# Side-chain swaps in a minibinder for a Salinimicrobium SpoIIAA-like protein

The surface covered by the binder, on a SpoIIAA-like protein from Salinimicrobium, comprised a hydrophobic patch on the target's helices, bordered by polar loops and basic side chains. All structures and binding outcomes described here came from computation, and none was measured.

Target sequence: MARPLKTLELEFTVLEFFDNYVISQPREGELLAGKQVAALVEVCSDFYAEKNFVYLSYRVNDYNVNPTIYLNLNEVRNLAGIGVVSRKPSSLNMASFEKRFCKIPYEIFLDLDKALLWTQEVIEEKNKKADL

Starting binder, 80 residues: NEDDGEGSEEDEEINARLDRRVDRLIDRLERKLERKDTGISPSEARYMFKYFFRRLRRQGVSPEEFREQVEELREYIRRL

A model of the two together, with the target as the first chain:
């Protein structure tokens, strides 16, 4: 297991930053809505600046998501995709609905290793489009 | 019966108004999604938002916190 380059604790989640992906583990019972997304955008912008990255949600806890947060993610220009990693049936079911709200690449995985492989593919694809 | 639960009655009225507004906004969202080619199923959107607001209510968030989430939905619908 690689060590993160930075670990940041927010009130509603813990973030582990890697070279081109960040793993988020939201806390039990928290809310992800406009304020939480704004905080995530700010800290990810501080860390990645203009570098393309993937956000990976590691869903071991139950938390609330305002579905509207997925509808404007294409405005985060260097966010290449969102991956959800979970083995909990309830989390997988909710993620499948959230995927339909999302306008950027969004995928669901049972294993982190599979999510990491997908991460590299999505970033490579976004880098190719930026060169046009 | 102005003396009974004055603050509680006011909060209940505010919450009832917010709940009716959520229902109207979800109806509007469905109609807009039916007209626009967004790829989002109107019935699934209704399910997701009803589920979300029910959970907020069960968690006992303040009317102000609830209203903030209602305004996020309203703003999304406006931008569609």
């Amino acid at each position: 297991m690689a060590r993160p380059l930075k670990t940041l604790e927010l009130e509603f989640t813990v973030l582990e930053f890697f070279d081109n992906y960040v793993i988020s583990q939201p806390r039990e019972g928290e809310l992800l809505a406009g304020k939480q997304v704004a905080a995530l955008v700010e800290v990810c912008s501080d860390f990645y600046a203009e570098k393309n990255f993937v956000y990976l949600s590691y869903r071991v806890n139950d938390y609330n998501v305002n579905p509207t947060i997925y509808l404007n993610l294409n405005e985060v220009r260097n966010l290449a995709g969102i991956g959800v990693v979970s083995r909990k049936p309830s989390s997988l079911n909710m993620a499948s609905f959230e995927k339909r709200f999302c306008k950027i690449p969004y995928e669901i995985f049972l294993d982190l290793d599979k999510a990491l492989l997908w991460t590299q593919e999505v970033i490579e694809e976004k880098n190719k489009k930026a060169d046009l | 019966n102005e003396d009974d639960g004055e603050g509680s009655e006011e909060d209940e009225e505010i919450n009832a108004r917010l709940d009716r507004r959520v229902d109207r906004l979800i109806d509007r969202l469905e109609r807009k999604l039916e007209r626009k080619d967004t790829g989002i199923s109107p019935s699934e959107a209704r399910y997701m938002f009803k589920y979300f607001f029910r959970r907020l209510r069960r968690q006992g968030v303040s009317p102000e916190e609830f209203r903030e989430q209602v305004e996020e939905l309203r703003e999304y619908i406006r931008r569609l």

The binder's helix 2 lay across target Pro67, Met94, Phe97 and Phe101 and reached the loop around Asn64. Its helix 3 ran past target Leu31, Gly34, Lys35, Thr68 and Leu71. Every swap was made in the binder, and each mutant was built from and compared with the baseline, the best design up to that point.

## Helix 2 and the binder's C terminus

The first mutant, p.Phe52Ala, replaced a helix 2 ring that rested on target Leu31 and the stretch from Asn64 to Pro67. Predicted binding went down. Alanine reached only Pro67, and although binder Gln69 gained a backbone hydrogen bond to target Asn66, a methyl group probably left too much of this surface uncovered.

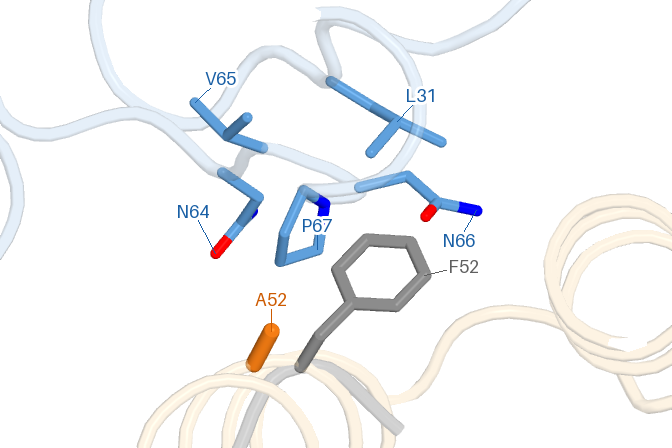
Close-up of p.Phe52Ala with target Leu31 and Asn64 to Pro67, showing the old side chain in gray, the new one in orange and target residues in blue. Each close-up shows one of several predicted models, with close polar atoms joined by dashes; the text counts only contacts that most of the models share.

The swap p.Leu80Ile altered the C-terminal residue, which had no lasting contact with the target. The mutant was predicted to bind more tightly and became the baseline. Ile80 only grazed target Leu71, while binder Tyr76 gained packing against target Phe101. The benefit may have been indirect, through a better seating of the end of helix 3.

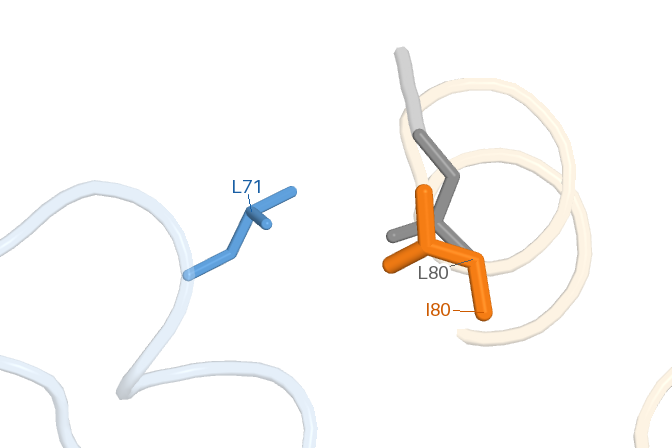
The p.Leu80Ile swap beside target Leu71.

Three helix 2 swaps, p.Met48Phe, p.Arg55Met and p.Gln59Leu, came together. Met48 had lain against target Pro67, Met94, Phe97, Glu98 and Phe101, and the other two had hydrogen-bonded to target Asn64. The computed result was a large loss. Phe48 kept only Met94 and Phe97, both hydrogen bonds disappeared, and binder Tyr47 left target Phe97. A rigid ring may have fitted worse than flexible methionine, but the lost polar contacts could also have been responsible.

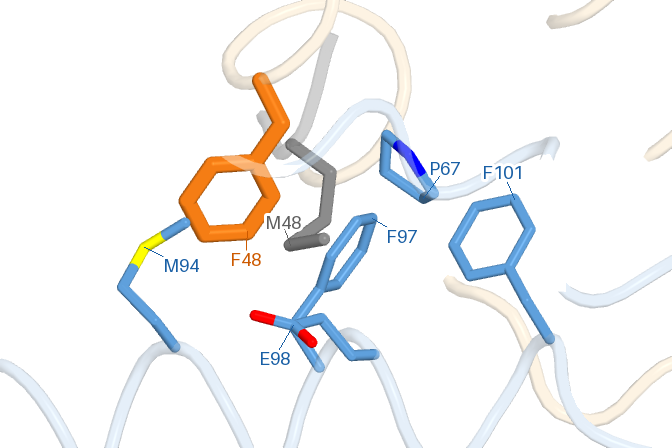
The p.Met48Phe swap with target Pro67, Met94, Phe97, Glu98 and Phe101.

The next mutant combined p.Met48Leu, in the same hydrophobic patch, with p.Tyr51Trp and p.Gln69Ile. Tyr51 had leaned on target Met94, and Gln69 had touched target Leu31 and hydrogen-bonded to Asn66. Predicted binding fell sharply. The binder could not be placed reliably, leaving no contacts by which to apportion the loss.

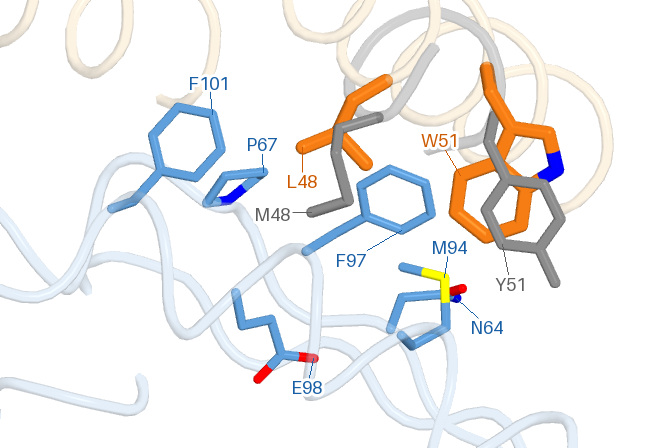
The p.Met48Leu and p.Tyr51Trp swaps with target Asn64, Pro67, Met94, Phe97, Glu98 and Phe101.

## Helix 3 and the edges of the patch

The swap p.Glu68Arg reversed the charge of a helix 3 residue that formed a salt bridge with target Lys35. The mutant was expected to bind about as tightly as the baseline, which was retained. Arg68 sat near the like charge of Lys35, while binder Glu65 gained contact with target Leu31. The salt bridge apparently contributed little, as is common for ion pairs exposed to water.

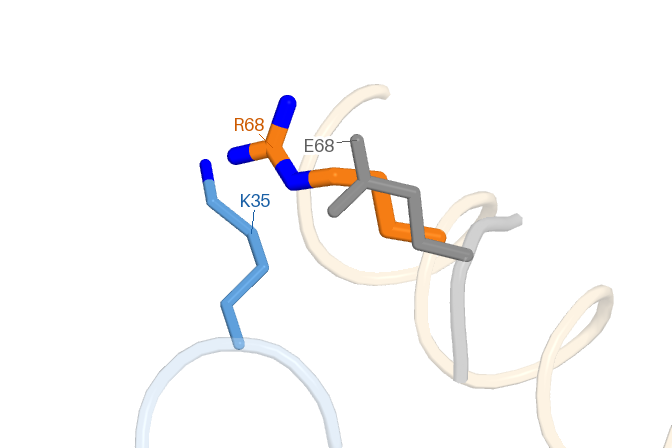
The p.Glu68Arg swap beside target Lys35.

One turn along, p.Glu72Ile removed a carboxylate that hydrogen-bonded to the backbone of target Gly34. The prediction was a large loss relative to the baseline. Ile72 rested on target Thr68, and binder Arg79 lost the contact it had by then with target Leu71. Isoleucine cannot accept a side-chain hydrogen bond, so the target backbone was probably left without a partner.

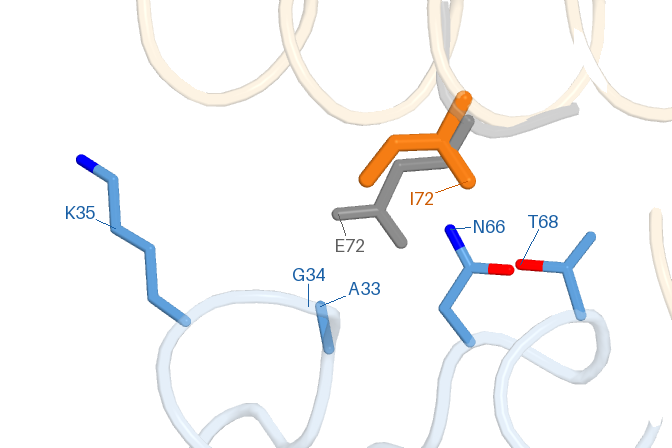
The p.Glu72Ile swap with target Ala33, Gly34, Lys35, Asn66 and Thr68.

On helix 2, p.Tyr51Glu put an acid in place of the ring lying on target Met94. Computed binding declined. Glu51 found no stable partner, and binder Arg55, Tyr76 and Arg79 lost packing contacts, although Ala45 gained one with target Phe101. A charged group was probably a poor cover for methionine.

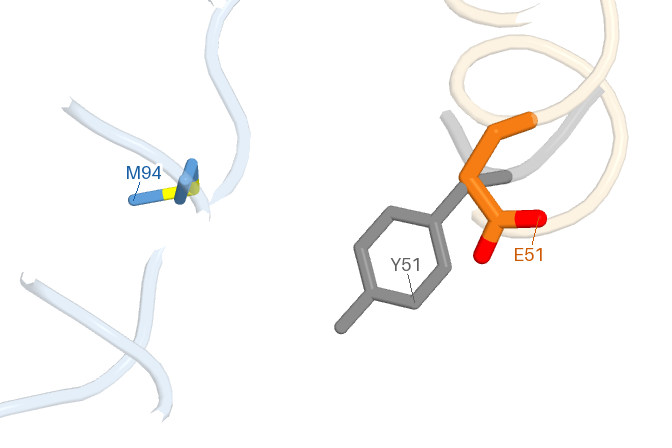
The p.Tyr51Glu swap beside target Met94.

The swaps p.Glu44Asn, p.Glu72Val and p.Arg79Asn were made jointly. Glu44 had lain against target Phe97 and formed a salt bridge with Arg100, Glu72 had held the target's Gly34 backbone, and Arg79 had touched target Leu71. Binding was predicted to be far weaker, and no dependable complex emerged. Valine at 72 shared isoleucine's lack of a polar group, but its part could not be separated from the others.

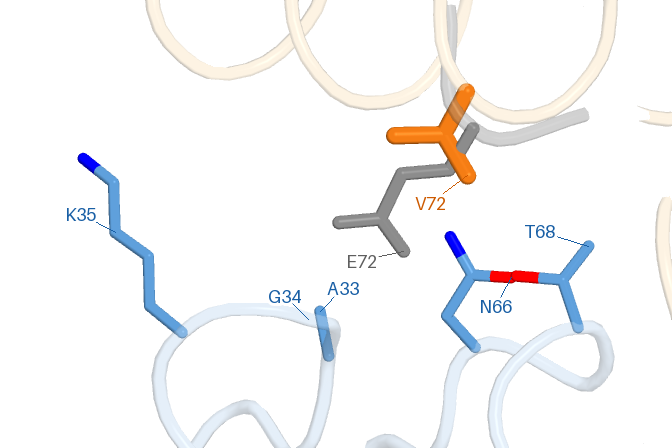
The p.Glu72Val swap with target Ala33, Gly34, Lys35, Asn66 and Thr68.

The single swap p.Glu72Asn offered a shorter, neutral polar group in place of the glutamate bonded to target Gly34. The modelled result was a large loss. Asn72 hydrogen-bonded to target Asn66 and Thr68 but no longer to Gly34, and binder Met48, Phe52 and Tyr76 each lost some packing. Polarity alone was insufficient, which suggested that glutamate's reach, its charge or both mattered.

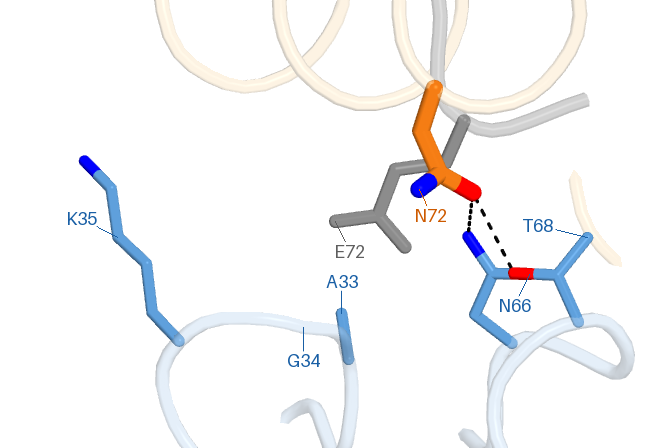
The p.Glu72Asn swap with target Ala33, Gly34, Lys35, Asn66 and Thr68.

## The aromatic side chains and their surroundings

One mutant carried p.Glu44Ala, p.Phe52Ile and p.Ile80Thr. The original residues had respectively paired with target Arg100, covered the target's Asn64 loop and brushed target Leu71. Predicted binding dropped steeply. With no trustworthy arrangement of the two chains, the result could not show whether isoleucine itself was unsuitable at 52.

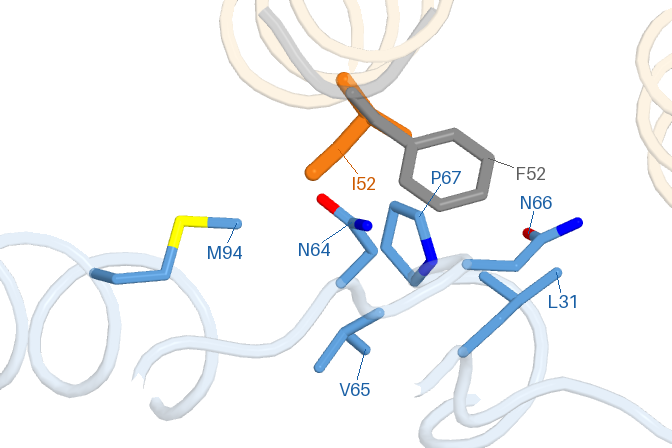
The p.Phe52Ile swap with target Leu31, Asn64 to Pro67 and Met94.

The combination of p.Glu44Tyr, p.Phe52His and p.Glu72Tyr also changed the residues facing target Arg100 and the Asn64 loop, along with the partner of target Gly34. This binder was expected to engage the target far less tightly than the baseline, and its position was unresolved. Losing Glu72 might have sufficed, given the single swaps there.

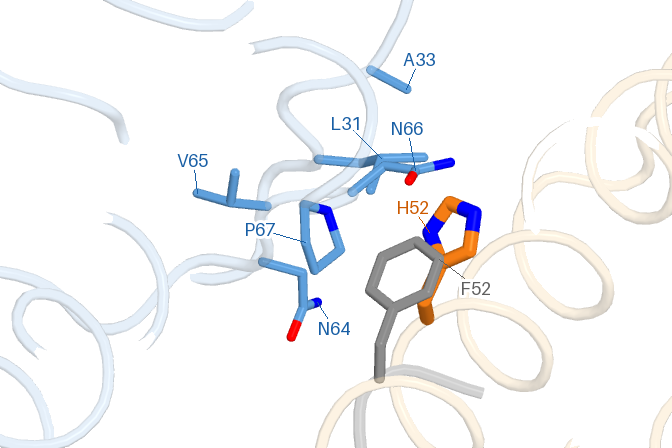
The p.Phe52His swap with target Leu31, Ala33 and Asn64 to Pro67.

The swaps p.Tyr47Leu, p.Phe49Tyr and p.Tyr76Arg changed three rings at once. Tyr47 had touched target Phe97, Phe49 had touched target Pro67, Thr68 and Phe101, and Tyr76 had touched target Thr68, Leu71 and Phe101. The computed outcome was a large loss, with no credible binding geometry. Disturbed aromatic packing was a plausible cause, though no individual swap could be blamed.

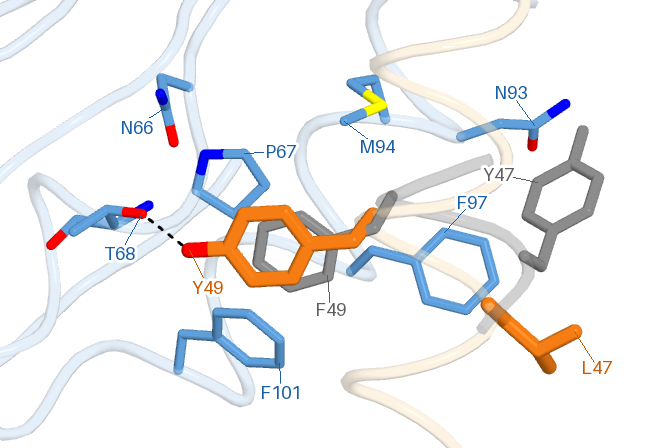
The p.Phe49Tyr and p.Tyr47Leu swaps with target Asn66, Pro67, Thr68, Asn93, Met94, Phe97 and Phe101.

Alone, p.Phe52Leu exchanged the ring over target Leu31 and Asn64 to Pro67 for an aliphatic group. Predicted binding stayed about level, and the baseline was kept. Leu52 packed only on target Asn66, so the contacts did not explain the parity. Set beside alanine, it suggested that the position needed hydrophobic bulk more than aromaticity.

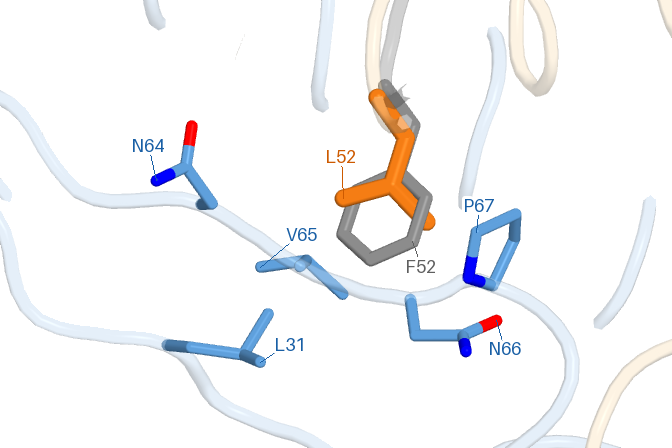
The p.Phe52Leu swap with target Leu31 and Asn64 to Pro67.

That swap, p.Phe52Leu, was then joined by p.Gln69Phe and p.Ile80Lys. Gln69 had contacted target Leu31 and Asn66, and Ile80 had skimmed target Leu71. The mutant was predicted to bind far less tightly and could not be positioned with confidence. Since Leu52 was tolerated alone, the cause probably lay in the added swaps or in the combination.

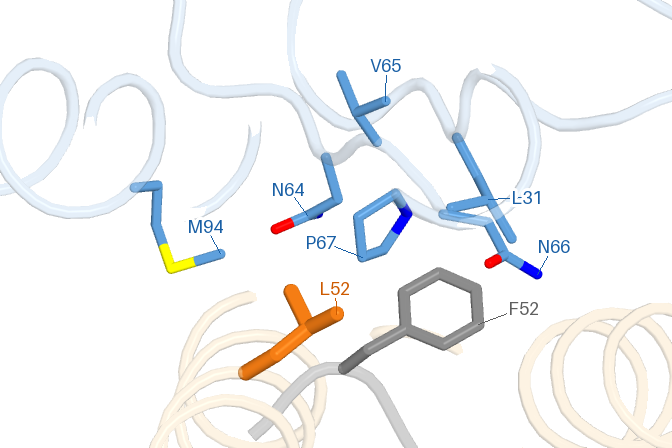
The p.Phe52Leu swap with target Leu31, Asn64 to Pro67 and Met94.

The swap p.Tyr76Phe removed only the hydroxyl from the helix 3 ring against target Thr68, Leu71 and Phe101. The prediction was a loss relative to the baseline. Phe76 kept the same partners, so the contacts gave no explanation. The hydroxyl may have suited a partly solvated edge.

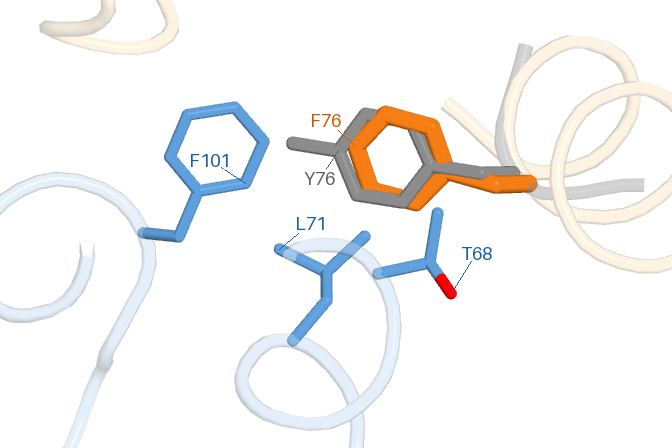
The p.Tyr76Phe swap with target Thr68, Leu71 and Phe101.

Next came p.Ala45Val, p.Phe49Tyr and p.Glu72Gln together. Ala45 had lightly touched target Phe101, Phe49 had lain on target Pro67, Thr68 and Phe101, and Glu72 had bonded to target Gly34. Modelled binding fell greatly. Yet Val45 packed on Phe101, Tyr49 hydrogen-bonded to Thr68, and Gln72 kept the Gly34 bond. Binder Met48 and Tyr76 lost contact with target Glu98 and Phe101, respectively. Crowding near Phe101 or the missing charge at 72 could have been responsible.

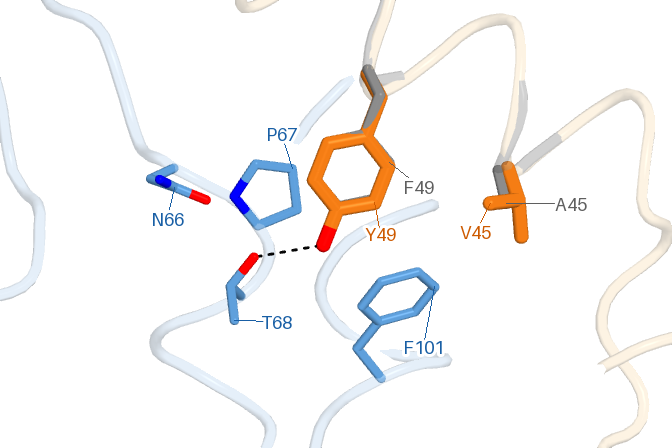
The p.Phe49Tyr and p.Ala45Val swaps with target Asn66, Pro67, Thr68 and Phe101.

## The rim of the site and helix 1

The swap p.Leu56Tyr enlarged a helix 2 residue in marginal contact with target Leu31 and Asn64. The mutant was expected to bind about as tightly as the baseline and was not carried forward. Tyr56 settled on Leu31 while binder Arg55 lost its packing on Asn64, changes that may have cancelled.

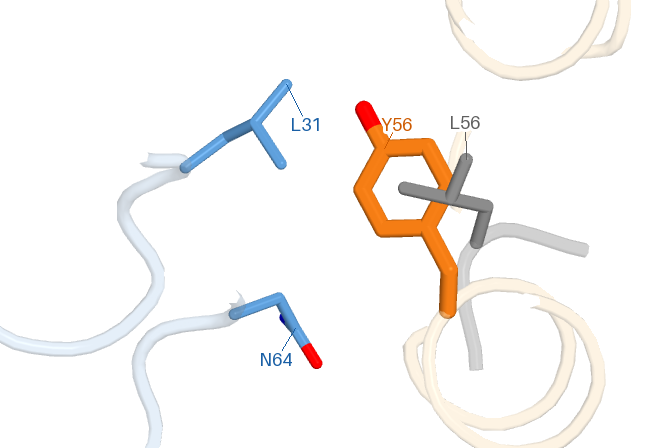
The p.Leu56Tyr swap with target Leu31 and Asn64.

A further mutant combined p.Glu12Arg, p.Ala45Gly and p.Leu56Ala. Glu12, on helix 1, had no persistent target contact, while Ala45 had grazed target Phe101 and Leu56 had grazed target Leu31 and Asn64. The computed result was a gain, and all three swaps entered the baseline.

Arg12 stayed clear of the target, and Gly45 and Ala56 made only faint contact. Elsewhere, binder Ile40 gained packing on target Arg100, binder Glu65 on target Leu31, and binder Phe52 formed a backbone hydrogen bond to target Asn64. Binder Arg55 and Gln59 lost their hydrogen bonds to Asn64. Smaller side chains may have let helix 2 settle differently, but no swap was isolated, and a contribution from the charge change remained possible.

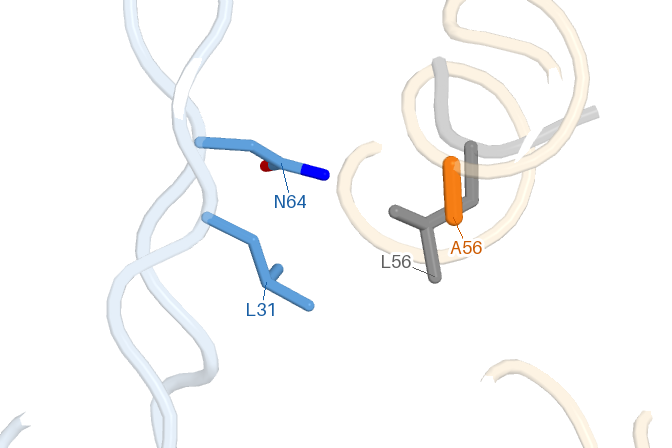
The p.Leu56Ala swap with target Leu31 and Asn64.

On helix 1, p.Asn15Leu replaced a residue with no regular target partner. Predicted binding was essentially unchanged, and the baseline stood. Leu15 likewise made no lasting contact, consistent with a position outside the interface.

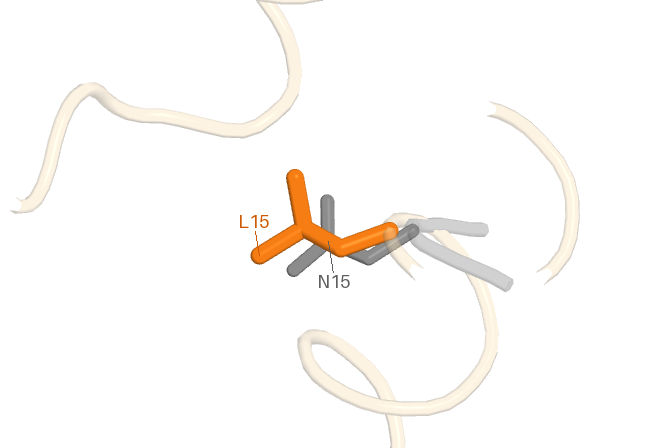
The p.Asn15Leu swap, with no target residue near enough to be drawn.

## The resulting complex

The best design overall carried p.Glu12Arg, p.Ala45Gly, p.Leu56Ala and p.Leu80Ile. It was predicted to bind far better than the starting binder, with a confidently modelled interface.

Final binder: NEDDGEGSEEDREINARLDRRVDRLIDRLERKLERKDTGISPSEGRYMFKYFFRRARRQGVSPEEFREQVEELREYIRRI

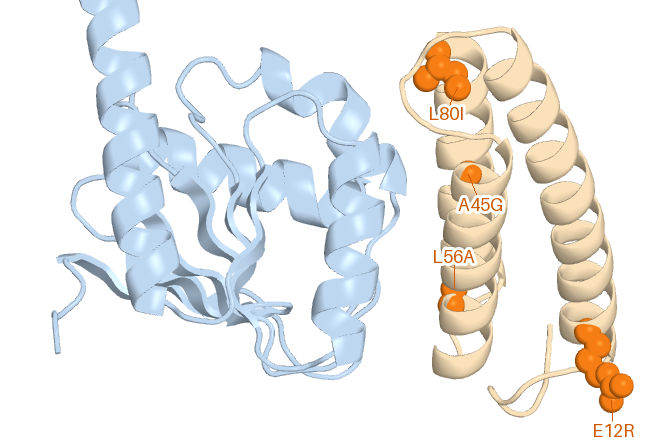
The whole final complex, with the target in pale blue, the binder in pale orange and side chains that differ from the start as orange spheres.

## What the target wants from a binder

The predictions favored a hydrophobic face over target Pro67, Met94, Phe97 and Phe101, supplied by binder Ile40, Tyr47, Met48, Phe49 and Tyr51. Acid at 51 was disfavored, while Tyr47, Met48 and Phe49 were changed only in combinations, so their individual requirements remained uncertain. Binder position 52 called for a sizeable hydrophobe against the target's Asn64 loop, with phenylalanine or leucine preferred to alanine. At 76, tyrosine was favored over phenylalanine.

The clearest polar preference was for binder Glu72, which in the final model hydrogen-bonded to the target's Gly34 backbone, Asn66 and Thr68. Every mutant that replaced it was predicted to bind far worse. Binder Glu44 against target Arg100 and binder Gln69 against target Asn66 were also retained, though never tested singly, whereas the salt bridge to target Lys35 appeared dispensable.

At the margins, the predictions favored Ile80 and the combination of Arg12, Gly45 and Ala56. They argued against stripping bulk from 52, putting an acid over target Met94, replacing Glu72, or changing several well-seated contact residues at once.